# Mutating a nanobody against shikimate kinase

The target was shikimate kinase from Actinomycetes.

Target sequence: MSGVTGLPDSAEGALGPVLVLIGPPGAGKSTVGQVLATRLGVPVHDSDRMIERAQGREISDIFVDDGEAFFRELERAEVLRALEEETGVLALGGGAVMQEQIAQALRASGRPVVFLDVSIADASRRIGFDASRPLLLVNPRASWTRMMNTRRPTYEELSTVQVSTGGKDPEQVADEVLSALGLAGSA

Starting nanobody, numbered sequentially rather than by an antibody scheme: QVQLVESGGGLVQAGGSLRLSCAASGFTISGAKVWWYRQAPGKEREWVAAISGSGDKTWYADSVKGRFTISRDNAKNTVYLQMNSLKPEDTAVYYCNVFKIVGGKRGKSYWGQGTQVTVSA

Computed backbone of the complex, before any changes:
């Protein structure tokens, strides 16, 4: 009845994710998400992949064919559904939380939200800035930095815990996430 | 017993000020991020403000930015919400919230019982 629950019970019939990963491109959400899911014995889901699977198309094709606004409507629908229906670890696309309805749903869900923080240097290495990406990107490092400056307050406000990924492999990051959430003894 | 208790609410005229307190007992609030939420009758609970565990970062909903200030006093185990230039639409029950691991158990969110703020025209 209350919206003030702690971490949700996992496999005992509860629906919705046991934790949600947010953060910018290059933060390692998919890789860290897989490690977490394995250690917790649950599935991992990625909102971008769920959108692509539902549409039968890559996100880049959706942008070209239908535009960003249409992608954001698909994203909102899939993330809101996943927050109610998908179990396990849910990793969100980097821009998802900028949609106010998604942000409100995260706040209301009672699910732990983990912000995986990353430096420009590490993000650049992990994702490789690609000059063939959207036509409007003249300097991908500067664009990533502007994006991060815009988004960081939202990532930080929404997060239950924040874990830096700098200088750490995915196993170390997962250890810190589990410790910060009180899940380290769940093995 | 782990508990959060909000206080400082009351009736105030538009343009007035109130300071809300969120006092923790049964655990140390130092190092814990704290959120304030509010809920008006017939509306969903909405986020108002947050403060980092260190106190060096604060966040505000657009509707309160520039009028409300969140702060902490770790020696008193308390977080405050200073509300200035109050408007009738600020009328709500105000709640504080923390996420905390207590006693080595799974972490969870703790909420207070709320304090009523009423702003008359």
């Amino acid at each position: 009845m209350s919206g003030v629950t702690g971490l949700p019970d996992s496999a005992e019939g509860a629906l919705g994710p046991v934790l949600v990963l947010i953060g910018p491109p290059g933060a390692g959400k998919s890789t860290v998400g897989q490690v977490l899911a394995t250690r917790l014995g649950v599935p991992v889901h990625d909102s971008d992949r769920m959108i692509e699977r539902a549409q039968g198309r890559e996100i880049s094709d959706i942008f070209v064919d239908d535009g960003e606004a249409f992608f954001r409507e698909l994203e909102r629908a899939e993330v809101l559904r996943a927050l109610e229906e998908e179990t396990g670890v849910l990793a969100l696309g980097g821009g998802a939380v900028m949609q106010e309805q998604i942000a409100q749903a995260l706040r209301a869900s009672g699910r732990p939200v983990v912000f995986l923080d990353v430096s420009i240097a590490d993000a650049s290495r992990r994702i490789g800035f690609d000059a063939s990406r959207p036509l409007l990107l003249v300097n991908p490092r500067a664009s990533w930095t502007r994006m991060m400056n815009t988004r960081r307050p939202t990532y930080e406000e929404l997060s239950t815990v924040q874990v830096s990924t700098g200088g750490k492999d995915p196993e170390q990051v997962a250890d810190e996430v589990l410790s910060a959430l009180g899940l380290a003894g769940s093995a | 017993q782990v508990q959060l208790v909000e206080s400082g609410g009351g009736l105030v005229q538009a343009g007035g000020s109130l300071r809300l307190s969120c006092a923790a007992s049964g655990f140390t609030i130092s190092g814990a991020k704290v959120w304030w939420y509010r809920q008006a009758p017939g509306k969903e609970r909405e986020w108002v403000a947050a403060i980092s565990g260190s106190g060096d970062k604060t966040w505000y909903a657009d509707s309160v930015k520039g009028r409300f200030t969140i702060s902490r006093d770790n020696a008193k185990n308390t977080v405050y919400l200073q509300m200035n230039s109050l408007k009738p639409e600020d009328t709500a029950v105000y709640y504080c919230n923390v996420f905390k691991i207590v006693g080595g158990k799974r972490g969870k969110s703790y909420w207070g019982q709320g304090t009523q703020v009423t702003v008359s025209a």

All structures and binding outcomes here are computed predictions, and none was tested by experiment.

## Round 1: S109Y

The mutation S109Y, in the binder's CDR3, was a winner for predicted binding by a large margin. The serine had only grazed the target's V4. The tyrosine packed against G110 and T160, both in target loops, and made a hydrogen bond to T160, while the binder shifted its pose.

A large aromatic side chain probably covered surface that serine was too short to reach. Because the packing, the hydrogen bond and the new pose arrived together, this round could not separate their contributions. The S109Y design became the incumbent.

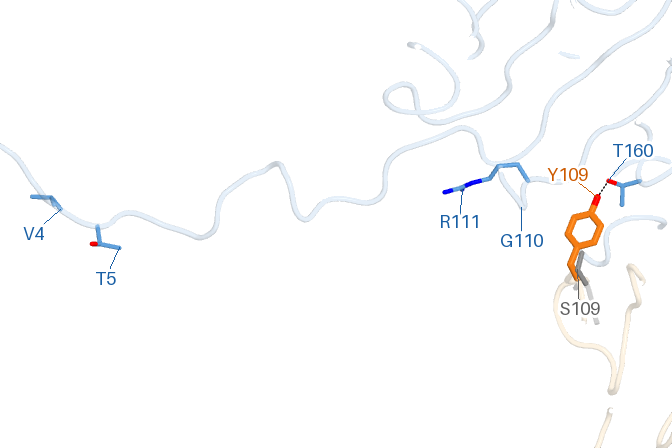
S109Y is shown near target residues V4, G110 and T160, with the old side chain in gray, the new one in orange and the target's residues in blue. These views use one predicted model apiece and draw its polar contacts as dashes; the text follows the consensus of the predictions, so the two can differ.

## Round 2: R106I

With R106I in the binder's CDR3, predicted binding was down against the incumbent. Arginine had packed on L183, a helical residue near the target's C terminus, and isoleucine packed on the same leucine.

The contacts therefore did not explain the decline. Isoleucine might seem the natural partner for leucine, but arginine also has a hydrocarbon stretch that can lie against nonpolar surface, and it is longer and more flexible. The incumbent kept R106.

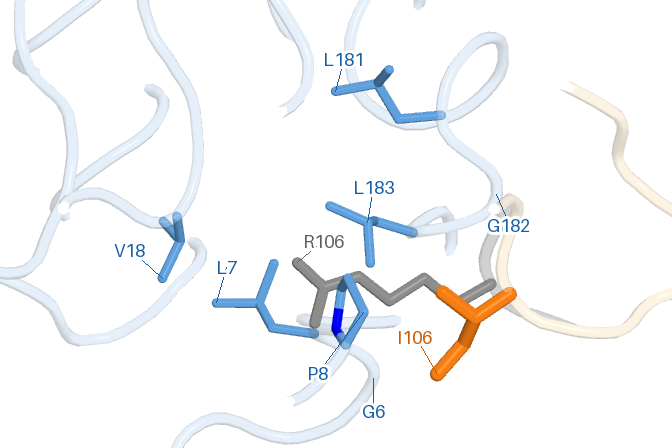
R106I is shown with target residues L181, G182 and L183.

## Round 3: W59L

What happened to predicted binding with W59L, in the binder's CDR2, was that it fell sharply. The tryptophan had lain across the target's P153, E156 and E157, which sit together on a helix. Leucine reached only E156. The pose shifted, and the binder's K33 lost both its packing on E157 and its hydrogen bond to that residue's backbone.

The broad indole ring of tryptophan probably spanned this helical face in a way that a smaller, branched side chain could not. The effect on K33 showed how one mutation can disturb contacts made by another loop. W59 was retained.

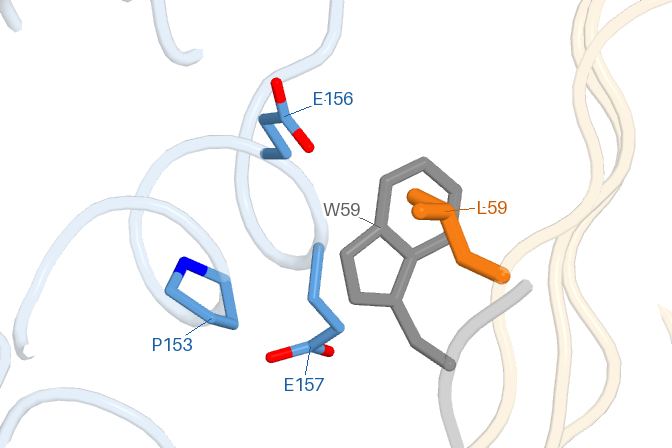
W59L is shown with target residues P153, E156 and E157.

## Round 4: W35H

The computed change in binding for W35H, in the binder's CDR1, was a large decrease. The tryptophan had made a hydrogen bond to the backbone of the target's E157 and packed on T160. With histidine, the complex could not be modelled with confidence, so no new contacts could be assigned.

Histidine can also donate a hydrogen bond from a ring nitrogen, but it is smaller and more polar. It plausibly lacked the reach and surface to bridge the target's helix and the loop that follows. The mutation was dropped.

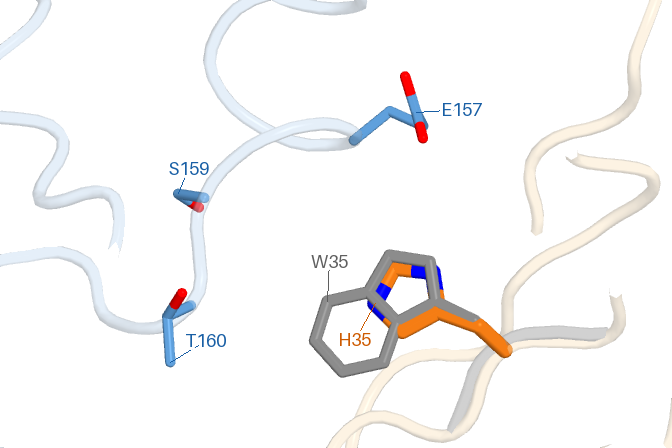
W35H is laid onto the earlier design's pose, beside target residues E157, S159 and T160.

## Round 5: F99H

The F99H variant's predicted grip on the target was far looser than the incumbent's. Phenylalanine at this CDR3 position had packed between the target's T160, in a loop, and L181, in a helix. The histidine variant gave no reliable binding arrangement.

A leucine and the methyl group of a threonine offer largely nonpolar surface. Histidine kept a flat ring but made it smaller and put polar nitrogens within it, which likely suited that surface poorly. F99 stayed in place.

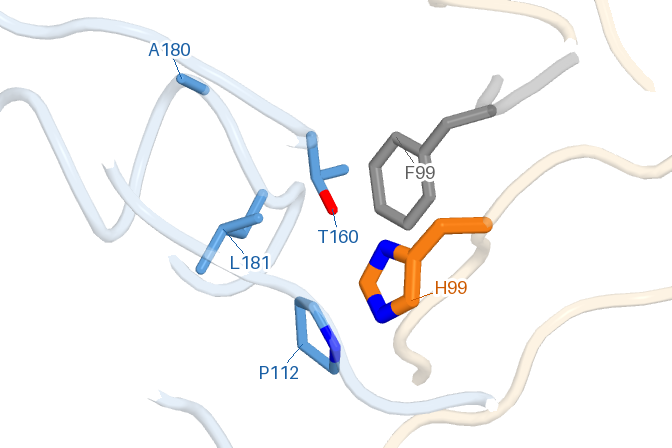
F99H is shown with target residues P112, T160 and L181.

## Round 6: G107L

G107L, in the binder's CDR3, was a heavy loser for predicted binding. The glycine had formed a hydrogen bond from its own backbone to the backbone of the target's L181. With leucine, the binder's placement on the target became uncertain.

Leucine has the backbone groups needed for the same bond, so any difficulty presumably came from adding a side chain. Glycine permits close approach and backbone angles that other residues adopt with difficulty, and the loop may have depended on that freedom. The incumbent was unchanged.

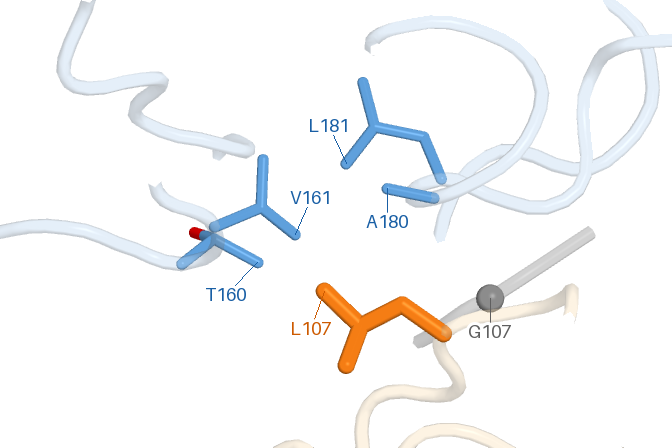
G107L is shown with target residues T160, A180 and L181.

## Round 7: F99Y

With F99Y on the binder, predicted binding was essentially level with the incumbent. Tyrosine preserved the phenylalanine's packing on the target's T160 and L181, extended it to P112, and added a hydrogen bond to the L181 backbone. Elsewhere, the binder's K33 stopped packing on E157.

Unlike histidine, tyrosine retained the six-membered aromatic ring, which probably explained why it was tolerated. The extra hydrogen bond brought no clear gain, perhaps because a hydroxyl group must give up its bonds to water to make one. The incumbent kept phenylalanine.

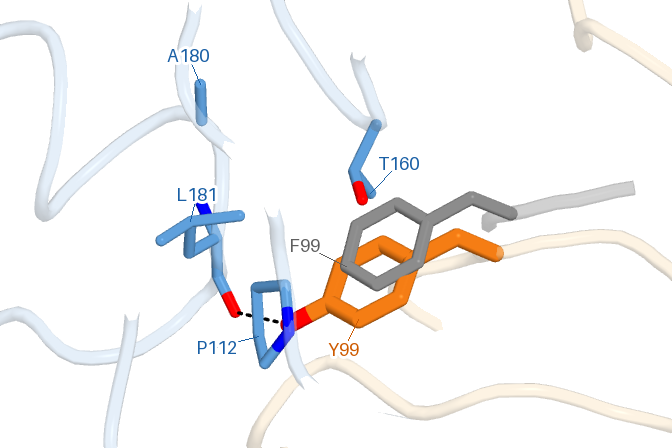
F99Y is shown with target residues P112, T160 and L181.

## Round 8: G107Y

Under G107Y, binding was predicted to drop steeply. The binder's glycine had held CDR3 against the backbone of the target's L181, whereas the tyrosine variant yielded no trustworthy model of the complex.

An aromatic side chain had thus fared as badly as an aliphatic one. That pointed to a constraint on space or loop shape, with the particular chemistry of the side chain mattering less. The mutation was discarded.

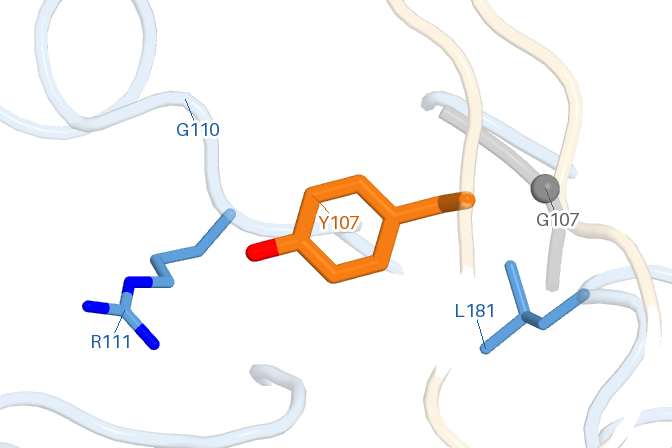
G107Y is laid onto the earlier design's pose, near target residues G110, R111 and L181.

## Round 9: Y109Q

For Y109Q on the binder, the modelled change in binding was a large decrease. The tyrosine had packed on the target's G110 and T160 and hydrogen-bonded to T160. With glutamine, no bound position could be established with confidence.

Glutamine can both donate and accept hydrogen bonds, but it is flexible and has no ring. The result suggested that polar groups could not stand in for a flat, rigid packing surface here. The incumbent retained Y109.

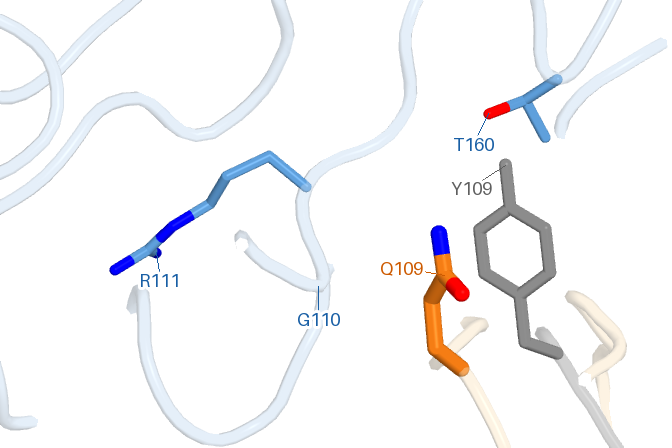
Y109Q is shown with target residues G110, R111 and T160.

## Round 10: W35F

The W35F variant was expected to hold the target much more loosely than the incumbent did. In place of the tryptophan's packing on the target's T160 and its hydrogen bond to the E157 backbone, there was no dependable pose to examine.

Histidine had offered a ring donor with less bulk, and phenylalanine now offered a nonpolar ring with no donor. Neither sufficed, so the position appeared to need the full indole, whether for its size, its donor or both. W35 was kept.

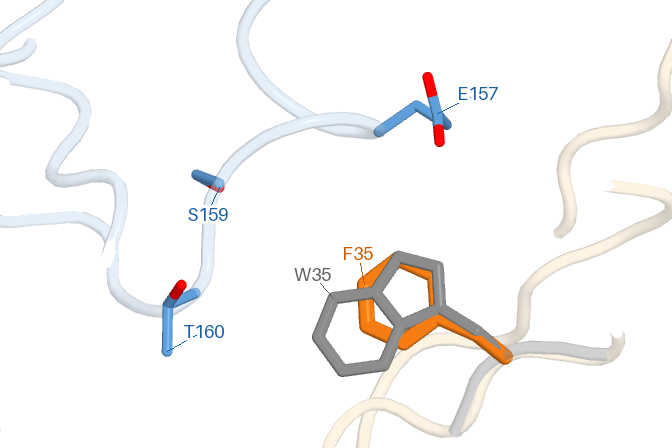
W35F is laid onto the earlier design's pose, beside target residues E157, S159 and T160.

## Round 11: G107A

G107A on the binder lost heavily in predicted binding. Glycine had supported the backbone hydrogen bond to the target's L181, but the alanine variant could not be placed on the target with any certainty.

Alanine adds only a methyl group, yet it joined leucine and tyrosine in causing a large decline. Great bulk was evidently not required, which strengthened the inference that glycine's backbone freedom or lack of a side chain mattered. Glycine remained.

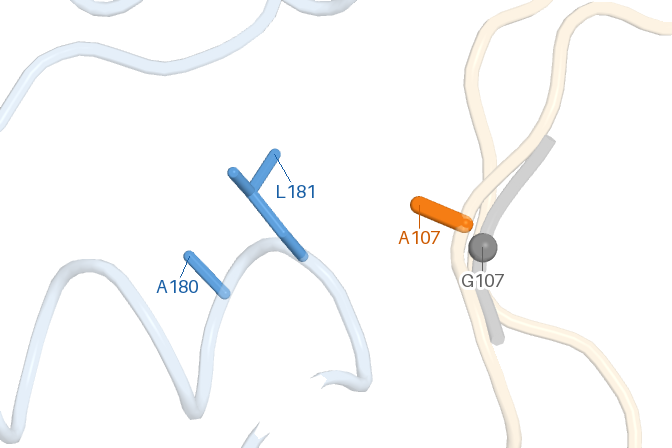
G107A is laid onto the earlier design's pose, beside target residues A180 and L181.

## Round 12: W59R

With W59R on the binder, computed binding was far below the incumbent's. The tryptophan had covered the target's P153, E156 and E157, and the arginine variant produced no convincing complex.

A positive charge beside glutamates might look attractive, but the binder's K57 had already formed a salt bridge with E156 in the starting design. Taken with W59L, this result suggested that position 59 served as a broad, rigid packing surface against the proline and the hydrocarbon portions of the glutamates. The mutation was not carried forward.

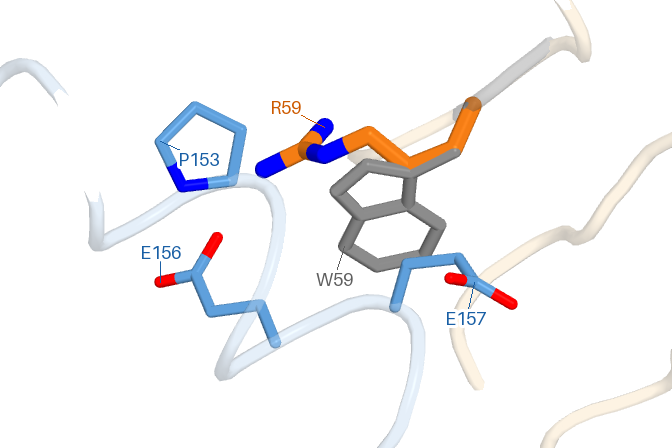
W59R is laid onto the earlier design's pose, beside target residues P153, E156 and E157.

## Round 13: Y109K

What Y109K did to the binder's predicted affinity was to lower it greatly. Where tyrosine had packed on the target's G110 and T160 and made a hydrogen bond to T160, lysine only brushed T160. The pose moved, and the binder's K33 no longer packed on E157.

Lysine had length, but its narrow, flexible chain apparently could not replace a ring. Its charge may also have been unwelcome near the target's R111, although the similar result with uncharged glutamine made the missing ring the simpler explanation. The incumbent stood.

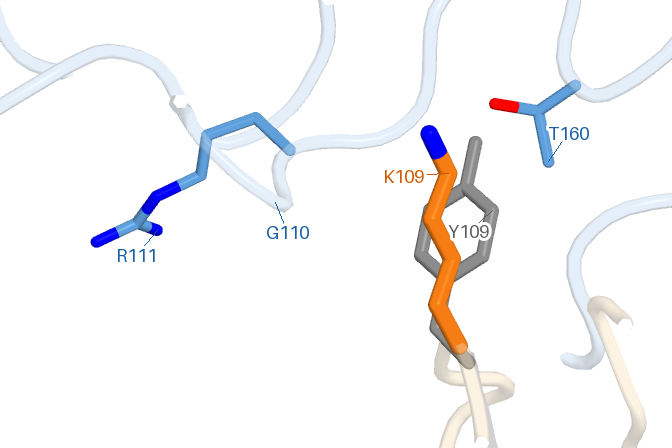
Y109K is shown with target residues G110, R111 and T160.

## Round 14: Y109F

The computed change in binding for Y109F was a clear increase. Removing the hydroxyl group from the binder's tyrosine eliminated the hydrogen bond to the target's T160. The phenylalanine still packed on G110 and T160, however, and also lay against R111 and P112. Elsewhere, the binder's K33 lost its packing on E157.

The hydrogen bond gained in round 1 was therefore dispensable. Without a hydroxyl to satisfy, the ring was perhaps free to settle more fully along the target loop. Aromatic packing was the explanation that fitted serine, tyrosine, glutamine, lysine and phenylalanine alike. The Y109F design became the incumbent.

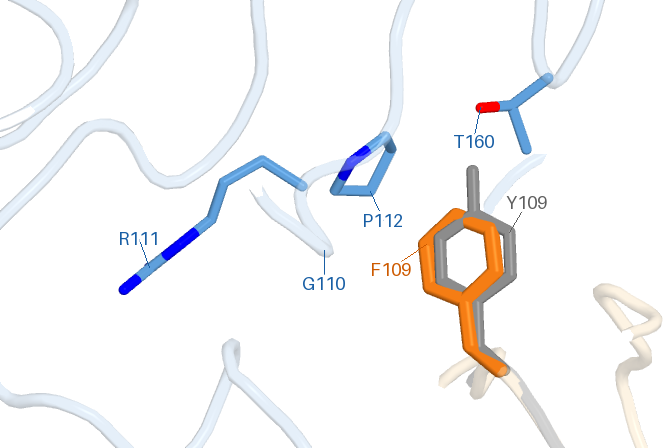
Y109F is shown with target residues G110, R111, P112 and T160, with the old binder laid onto the new pose.

## Round 15: F99M

The F99M variant's modelled grip was much weaker than that of the new incumbent. The binder's phenylalanine had packed on the target's T160 and L181, while methionine left the binding arrangement unresolved.

Methionine is nonpolar and similar in volume to phenylalanine, but it is a flexible chain. Hydrophobicity alone thus seemed insufficient, and the tolerance of tyrosine again pointed to the ring's shape. F99 was retained.

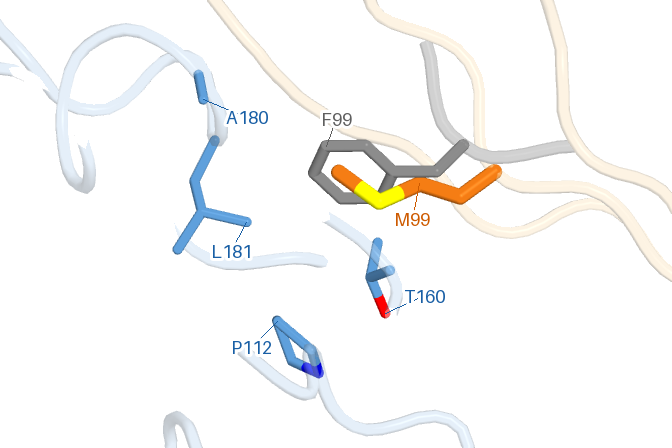
F99M is shown with target residues P112, T160 and L181.

## Round 16: G107A

G107A, now made on the binder carrying F109, was again a loser for predicted binding by a wide margin. This time the contacts could be examined. Alanine kept the glycine's backbone hydrogen bond to the target's L181 and added packing on that residue, while the binder's F99 gained contact with P112.

These contacts did not account for the decline. Strain in the loop was one possibility, consistent with the other mutations at this position, but it remained an inference. The incumbent kept G107.

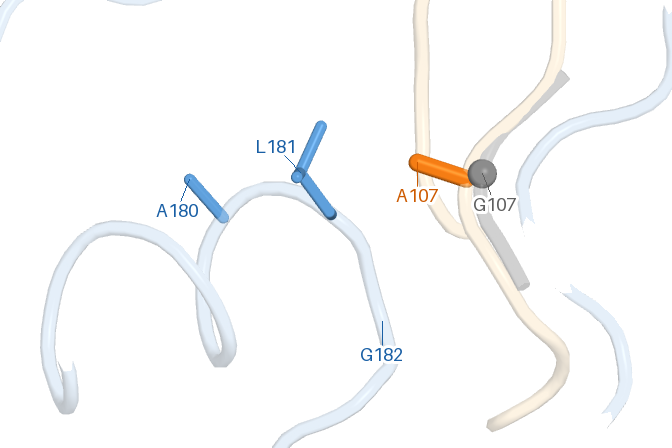
G107A is shown with target residues A180, L181 and G182.

## Round 17: F99I

With F99I on the binder, predicted binding was far down on the incumbent. The phenylalanine had bridged the target's T160 and L181, but no credible pose emerged for isoleucine.

Isoleucine is short and branches close to the backbone, so it probably could not fill the space of a flat ring. Of the replacements tried here, only tyrosine had preserved the six-membered ring, and only tyrosine had been tolerated. The mutation was dropped.

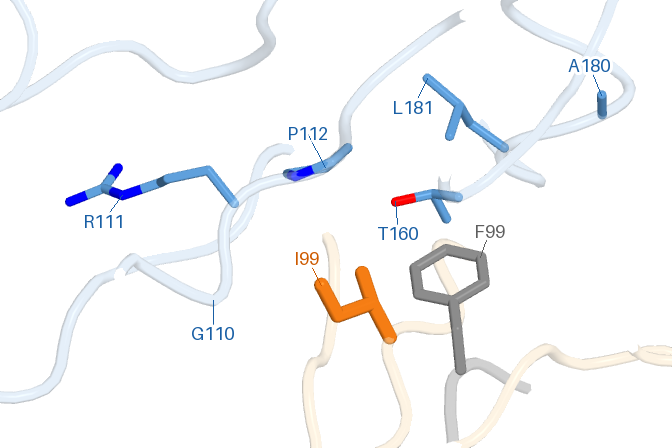
F99I is shown with target residues P112, T160 and L181.

## The design carrying S109F

The best design overall was the incumbent from round 14. It differed from the start only by S109F, reached by way of tyrosine. Its predicted binding was far better than the starting design's, and its interface was modelled with confidence.

Final sequence: QVQLVESGGGLVQAGGSLRLSCAASGFTISGAKVWWYRQAPGKEREWVAAISGSGDKTWYADSVKGRFTISRDNAKNTVYLQMNSLKPEDTAVYYCNVFKIVGGKRGKFYWGQGTQVTVSA

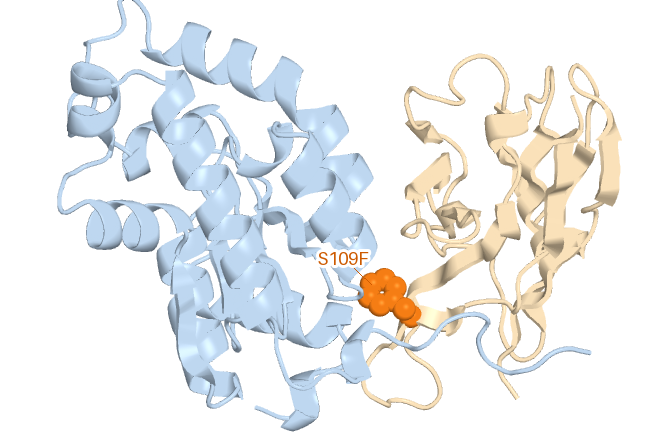
The whole final complex is shown with the target in pale blue, the binder in pale orange and the changed side chain, F109, as orange spheres.

## What the predictions favored against this target

The predictions favored aromatic side chains around the target's T160. Binder position 109 did best with phenylalanine, which also covered the target's G110 to P112, and next best with tyrosine. Position 99 accepted either ring against T160 and L181. Position 35 favored tryptophan, which still packed on T160 in the final model, although its hydrogen bond to E157 was no longer seen.

Along the target helix bearing E156 and E157, the binder's W59 was preferred for packing. At the target's C-terminal end, the binder needed G107, whose backbone bonded to L181, and did better with arginine than isoleucine at 106, against L183.

Other binder residues contributed contacts but were never mutated, so their preferences remained unknown. K33 hydrogen-bonded to the backbone of the target's E156, E157 and S159, and K57 formed a salt bridge with E156. I101 packed on L181 and G182. In the framework, W47 packed on the target's R107 and E157, while Y37 packed on R107 and bonded to its backbone.

The predictions argued against shrinking either tryptophan at 35 and 59, giving up the six-membered ring at 99 or 109, or adding even a methyl group at binder position 107. They rewarded well-fitted aromatic packing more reliably than added hydrogen bonds or charges.